Client: An arginine stands out on the target's sheet, ringed by side chains from the starting binder. The target is an ATP-dependent DNA helicase from unclassified Caudoviricetes, possibly just one domain of it.

Target sequence: MNKPQRLILNLKGGDEVRLGGLTLLTVHEVGQPMLKATISAQILKGDEHCIFDHNEDNWKDLESLDSVVVGLGDRLLIGTVEILVASISKRYGEVRLSFQSYDEETAKLLKNLKESLR

Starting binder, an 83-residue minibinder: GYGFSIITSPLLESKVMKRLIDALAVELEKIEELDLEDVEEAKRLGREATEKVKKELGLDDVAYFVEKDGNYIDIFFWNKGEQ

Backbone model:
């Protein structure tokens, strides 16, 4: 059984997160109400880039990573990292993302990211 | 005041997760509007809202835990027996 590593980050518009140095996730807007954020990602060719479709109960490929609109409870799979939208706050103008992994290499990536943010 | 986060185990069935998030978000927004300063009161109301939603949706087999993280009250959900 995998030992998941989880990292929760509060991100405002303009914030960037590097996952292992090759994938860059950028938060662009944290909008109103209930509550959307716009993100983009630059990823390695061939890496997964999916969003979970609750209506179809299945992962759906993202057509573009330039402007992905996410809301509370949305899940993204980018490379090997699952990203859950845990909260979108208009009071603090930020989105809380939970980054989760299920394999050892991705878990090391998240630990390294956590250390770099301190 | 405190914000709230809903953090679900990826092993939670998606239809269960969607129903839970939709209903709970409504209740948690009401609590956020109270602009509470007392963390224990915010946690208490968060637990109360969670119990209400779990009862309404018949989710007895879903466990949860409430924890403060900075300006947020996090509510984690998973299936009983998961772990």

Consultant: That is the target's Arg96, and the binder's first strand pairs with the target's backbone nearby, at Ala86 and Ser87. However plausible they seem, all structures and binding effects here are computed, not measured.

Client: The starting binder is our parent. What does G1Y+S5I do to it?

Consultant: The design is far less likely to bind, by the model. In the parent, the backbone of Gly1 hydrogen-bonds to the target's Tyr92, while Ser5 rests against target Ala86 and hydrogen-bonds to Arg96. The variant has no reliable pose. Isoleucine lacks serine's hydroxyl, a possible cause, but the two edits cannot be separated here.

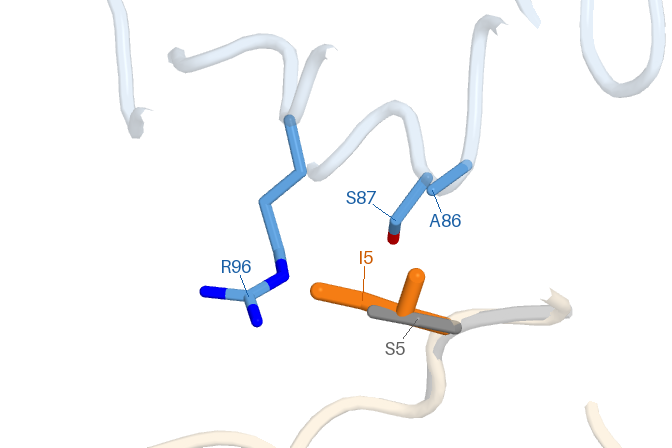
S5I overlaid on the parent's pose near target Ala86, Ser87 and Arg96, with the old side chain gray, the new orange and target residues blue. Here and below, any dashes link polar atoms that lie close in one sampled model; the text goes by what most predictions agree on, which may be fewer bonds.

Client: And N71W, in a loop?

Consultant: Predicted affinity is much lower. The binder's Asn71 lies against the target's Tyr92, and with tryptophan no convincing complex emerges. A broad, rigid ring may fit this spot poorly.

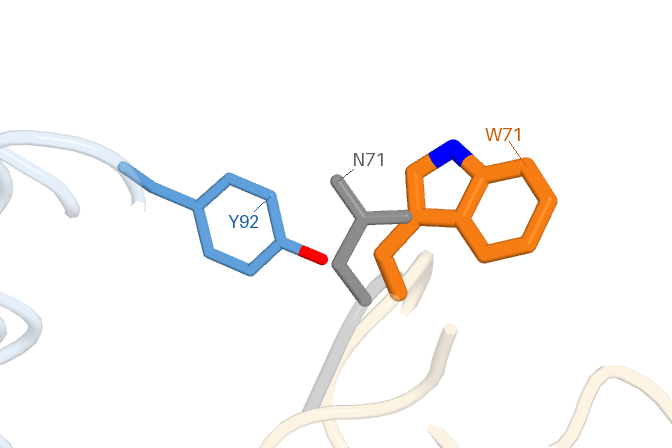
N71W beside target Tyr92.

Client: What about K18Q+Q83W?

Consultant: The pair is predicted to be harmful. Lys18, in the binder's first helix, has no steady contact, and terminal Gln83 only grazes target Met1. Gln18 now touches and hydrogen-bonds to target His54, and Trp83 leans on target Lys3 and Pro4. These added contacts do not explain the decline.

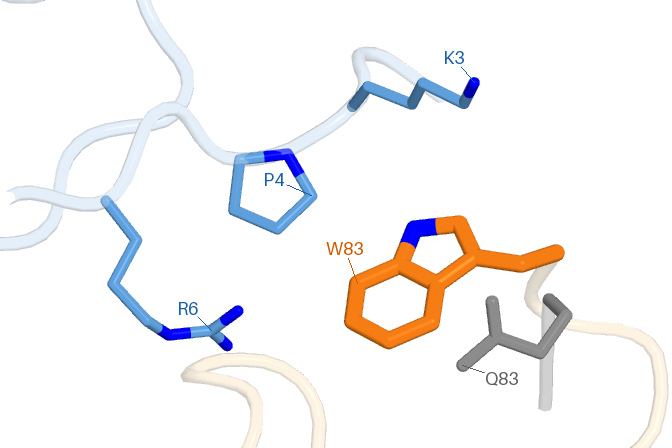
Q83W near target Lys3, Pro4 and Arg6.

Client: How does S5E+I21Q fare?

Consultant: It is predicted to bind far more weakly, with no dependable pose. Glutamate might seem a match for the target's Arg96, but it is longer than Ser5 and would join two binder aspartates already there. Glutamine also makes position 21 polar, where the helix meets target Leu72. Either edit could be responsible.

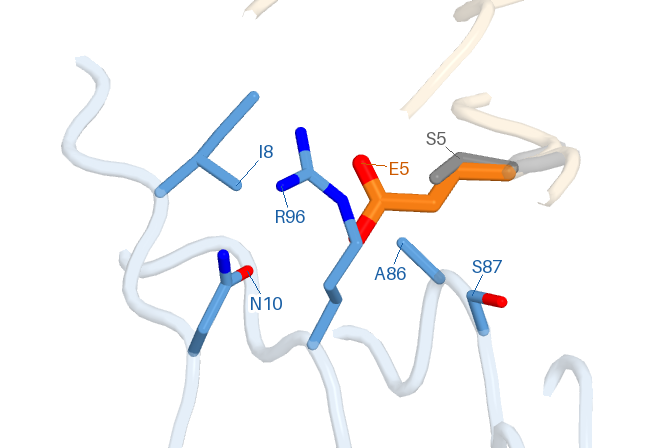
S5E overlaid on the parent's pose near target Ala86, Ser87 and Arg96.

Client: What happens with D69E, on the second strand?

Consultant: Predicted affinity is lower. Glu69 keeps the aspartate's salt bridge to target Arg96, but the binder's Ile7 loses contact with target Ala86, and its Pro10 with target Tyr102. Perhaps accommodating the extra methylene shifts the binder.

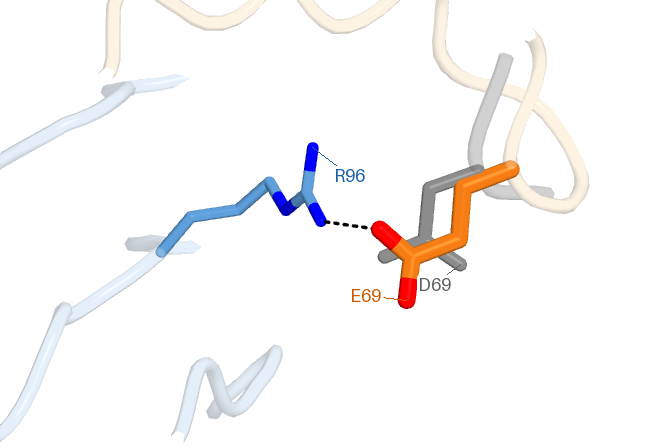
D69E beside target Arg96.

Client: And K18R+Y72R?

Consultant: This design is less likely to bind, by the model. Arg18 gains contacts with the target's His54, Leu72 backbone and Asp74. On the binder's third strand, Tyr72 covers target Ser89, Glu94 and Arg96, hydrogen-bonding to Glu94. Arg72 forms a salt bridge with that glutamate but puts positive charge against Arg96, and the binder's Ser5 switches its hydrogen bond from Arg96 to Ser87. Repulsion is a plausible cause, though both edits are present.

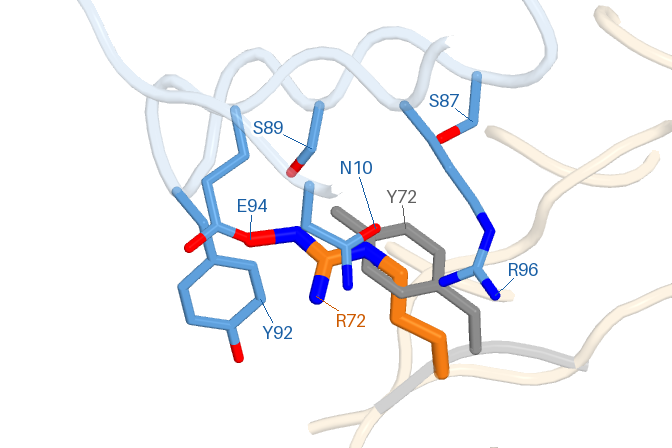
Y72R among target Ser89, Glu94 and Arg96.

Client: What does D69Y give?

Consultant: It is predicted to be very harmful. Tyrosine cannot make Asp69's salt bridge to target Arg96, and the pose becomes uncertain. Together with the glutamate result, this suggests the position needs both negative charge and a short side chain.

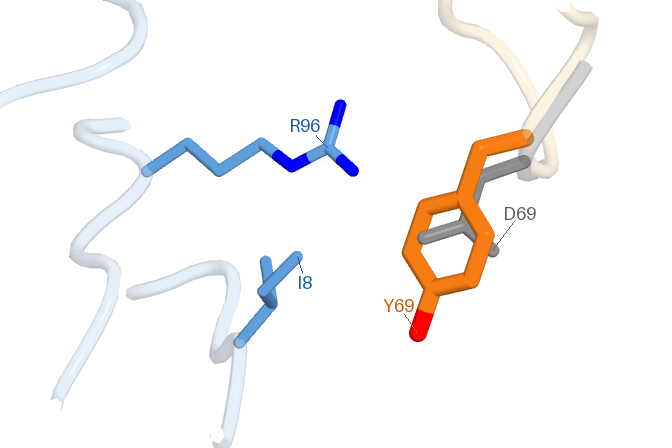
D69Y near target Ile8 and Arg96.

Client: How about P10I, just after the first strand?

Consultant: The edit is predicted to be harmless, with no clear gain. Pro10 sits against the target's Tyr102, whereas isoleucine touches target Arg75. One contact apparently substitutes for the other.

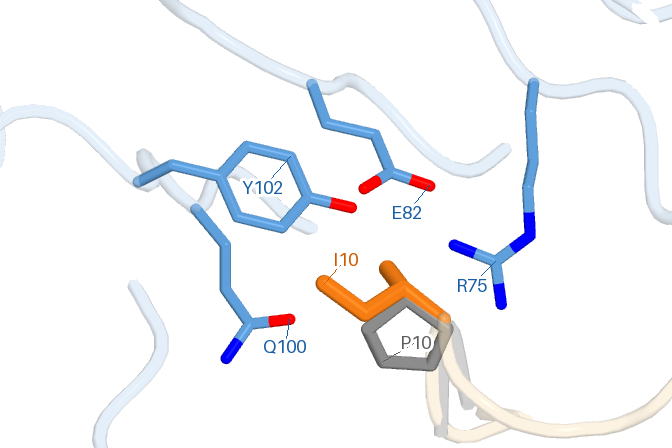
P10I near target Arg75 and Tyr102.

Client: And N71R?

Consultant: The design is predicted to bind more tightly and becomes the parent. Arg71 keeps the asparagine's contact with target Tyr92 and adds a salt bridge to target Glu94, which seems to outweigh the like charge of target Lys12 nearby. Unlike tryptophan, arginine offers a flexible stem with a charged tip.

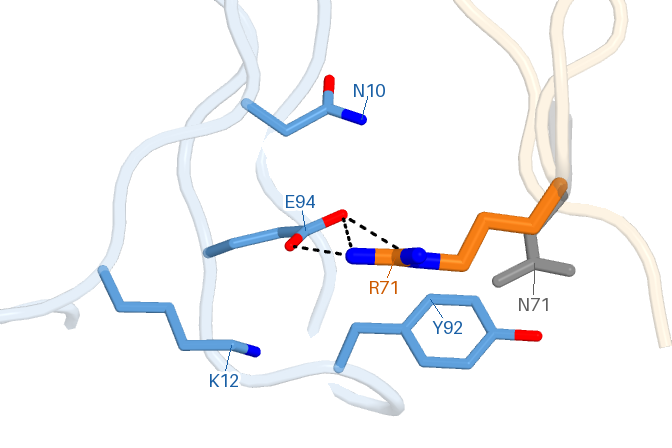
N71R among target Lys12, Tyr92 and Glu94.

Client: What does F65E do on that parent?

Consultant: It is predicted to bind more weakly. Neither side chain at this second-strand position steadily touches the target, yet the binder's Thr8 loses a hydrogen bond to target Arg75. Replacing an aromatic ring with a charge may disturb the binder's own packing.

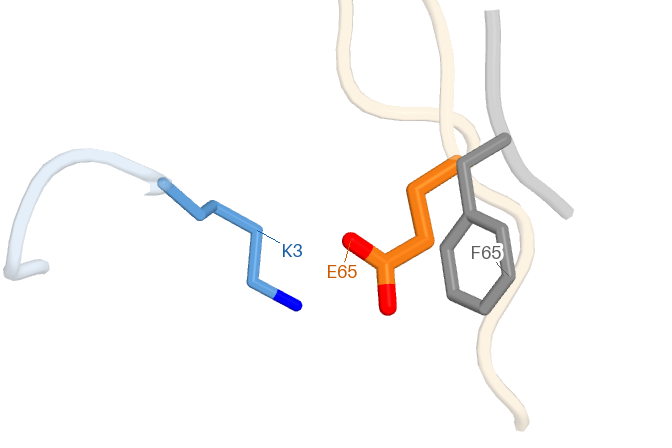
F65E with target Lys3.

Client: And G1W?

Consultant: Predicted affinity is about the same. Trp1 gives up glycine's backbone hydrogen bond to target Tyr92 and finds no lasting partner. The binder's Tyr2 settles against Tyr92 and target Glu94, while its Arg71 leaves Tyr92. This tolerance hints that S5I was the costly half of G1Y+S5I, though tyrosine alone is untested. The parent keeps glycine.

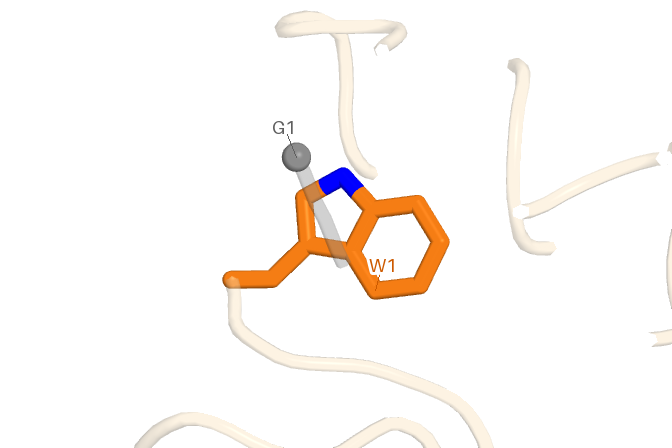
G1W, with the parent overlaid on the new pose and no target residue close enough to draw.

Client: What about Y72V?

Consultant: Binding is much less likely, by the model, and no trustworthy pose appears. In this parent, Tyr72 spans the target's Asn10, Glu94 and Arg96 and hydrogen-bonds to Glu94. Valine suits strands, but has no hydroxyl and is probably too short to cover that surface.

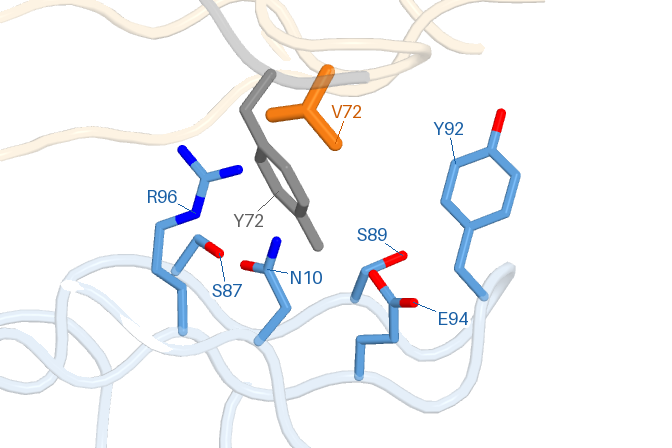
Y72V near target Asn10, Glu94 and Arg96.

Client: And D74T, on the same strand?

Consultant: Predicted affinity is far lower, and the model cannot place the binder with confidence. The binder's Asp74 makes a second salt bridge to target Arg96, which neutral threonine cannot supply. That arginine appears to need both aspartates.

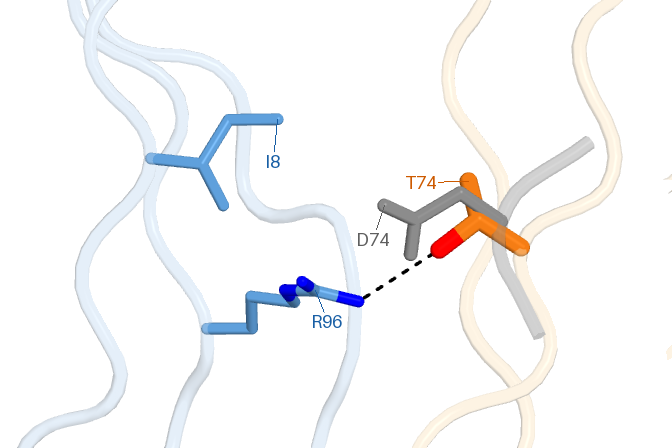
D74T near target Ile8 and Arg96.

Client: How does S14D turn out?

Consultant: It is predicted to bind about as well, so the parent stays. Ser14, in a binder loop, touches target Phe52 and hydrogen-bonds to target Asp57. Aspartate forms a salt bridge with target Arg75 but sits close to Asp57's negative charge. Attraction and repulsion may cancel.

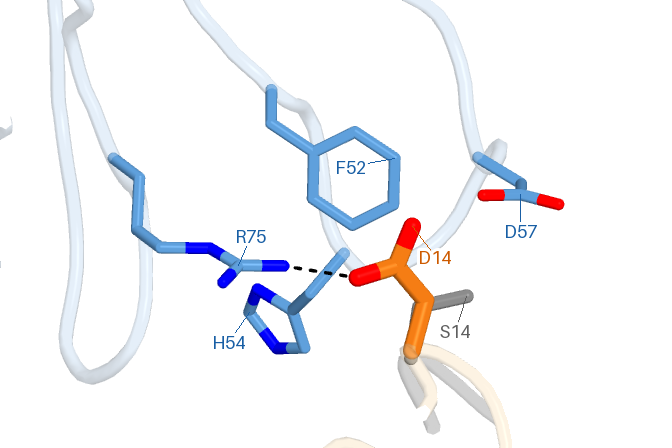
S14D among target Phe52, Asp57 and Arg75.

Client: And M17W+D74P?

Consultant: The combination is predicted to be severely harmful, leaving no credible pose. The binder's helical Met17 lies against target Arg75, where tryptophan may be too bulky. Proline removes Asp74's salt bridge to target Arg96 and also a backbone NH within a strand. Given the threonine result, D74P could suffice, so Trp17 cannot be judged.

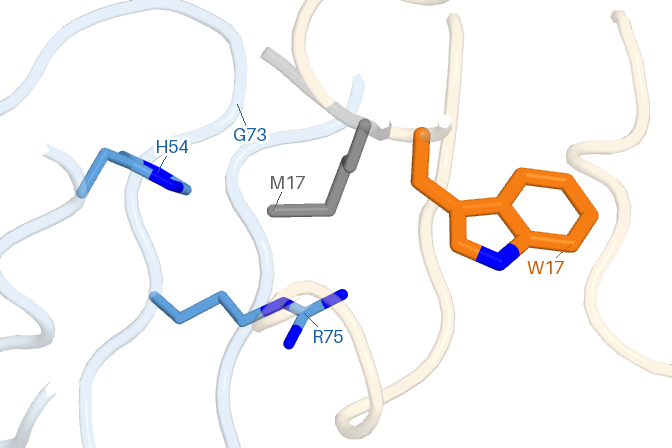
M17W overlaid on the parent's pose near target His54, Gly73 and Arg75.

Client: What does E29K do, further along the helix?

Consultant: It is predicted to be helpful and is carried forward. Neither glutamate nor lysine holds a contact with the target. Elsewhere, the binder's Asp69 gains packing against target Arg96, and its Pro10 leaves target Tyr102. The contacts offer no clear explanation for the gain.

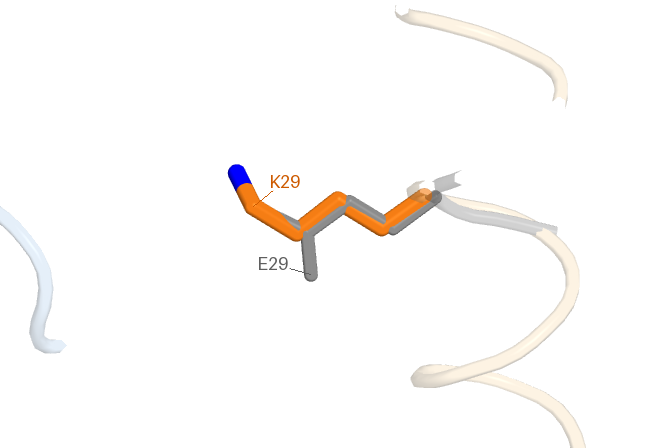
E29K, with no target residue close enough to draw.

Client: And K18R by itself?

Consultant: Predicted affinity is essentially unchanged, and lysine stays. Lys18 only brushes the target's His54 and Asn55, while arginine rests on His54 and hydrogen-bonds to the target's Leu72 backbone. This points toward Y72R as the trouble in K18R+Y72R, although the parent differs.

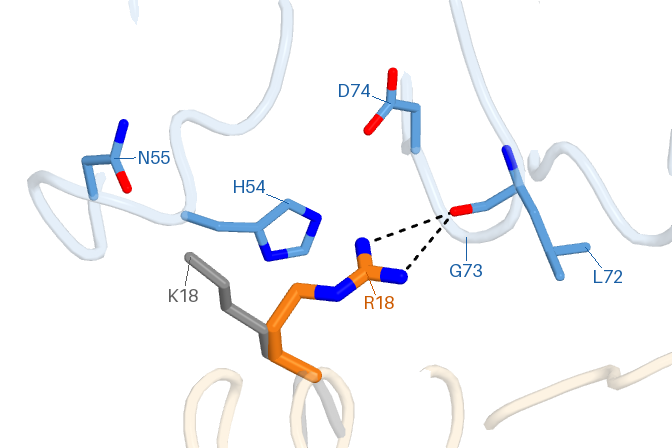
K18R near target His54, Asn55 and Leu72.

Client: What about E13K+E82M?

Consultant: The design is more likely to bind, by the model, and both edits are kept. Neither loop glutamate has a steady target contact, nor does Met82. Lys13, however, lies along the target's Phe52, Trp59 and Arg75 and forms a salt bridge with the target's own Glu82. The binder's Thr8 and Pro10 gain contacts with target Gln100, while its Ser14 lets go of Phe52 and Asp57. Lysine's greasy stem and charged tip suit this patch and probably drive the gain, but neither edit appears alone.

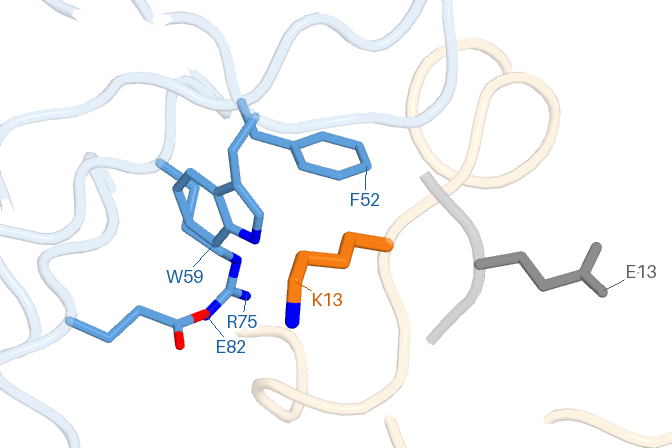
E13K among target Phe52, Trp59, Arg75 and Glu82, with the parent overlaid on the new pose.

Client: Which design is best overall?

Consultant: The one carrying E13K+E29K+N71R+E82M. It has a confident modelled interface and is predicted to bind far more tightly than the start.

Its sequence: GYGFSIITSPLLKSKVMKRLIDALAVELKKIEELDLEDVEEAKRLGREATEKVKKELGLDDVAYFVEKDGRYIDIFFWNKGMQ

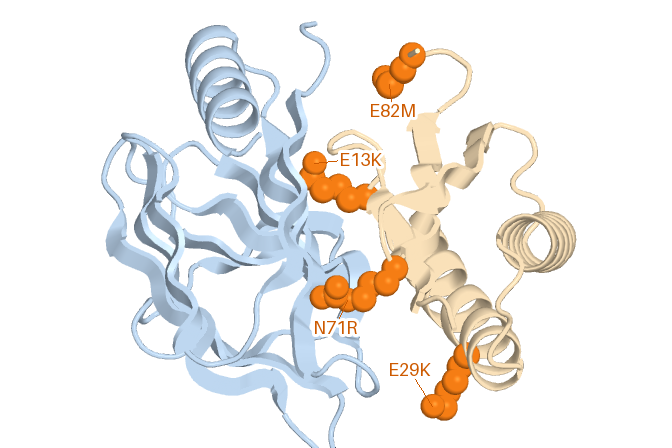
The final complex, with the target pale blue, the binder pale orange and side chains that differ from the start as orange spheres.

Client: So what does this target want from a binder?

Consultant: The predictions favor a strand paired along the target's Ala86 and Ser87, with target Arg96 surrounded by two short acids, binder Asp69 and Asp74, and the ring of binder Tyr72. Small, polar Ser5 also seems worth keeping, though it is only changed in pairs. They favor long, positive side chains at binder position 71, reaching target Glu94, and probably at 13, between the target's aromatic rings and its Glu82. Binder Lys29 and Phe65 are preferred to glutamate despite making no steady contact, while positions 1, 10, 14 and 18 each tolerate a substitution.

The predictions argue against lengthening Asp69, neutralizing either aspartate, shrinking Tyr72, placing tryptophan at 71 and, less certainly, setting positive charge against the target's Arg96.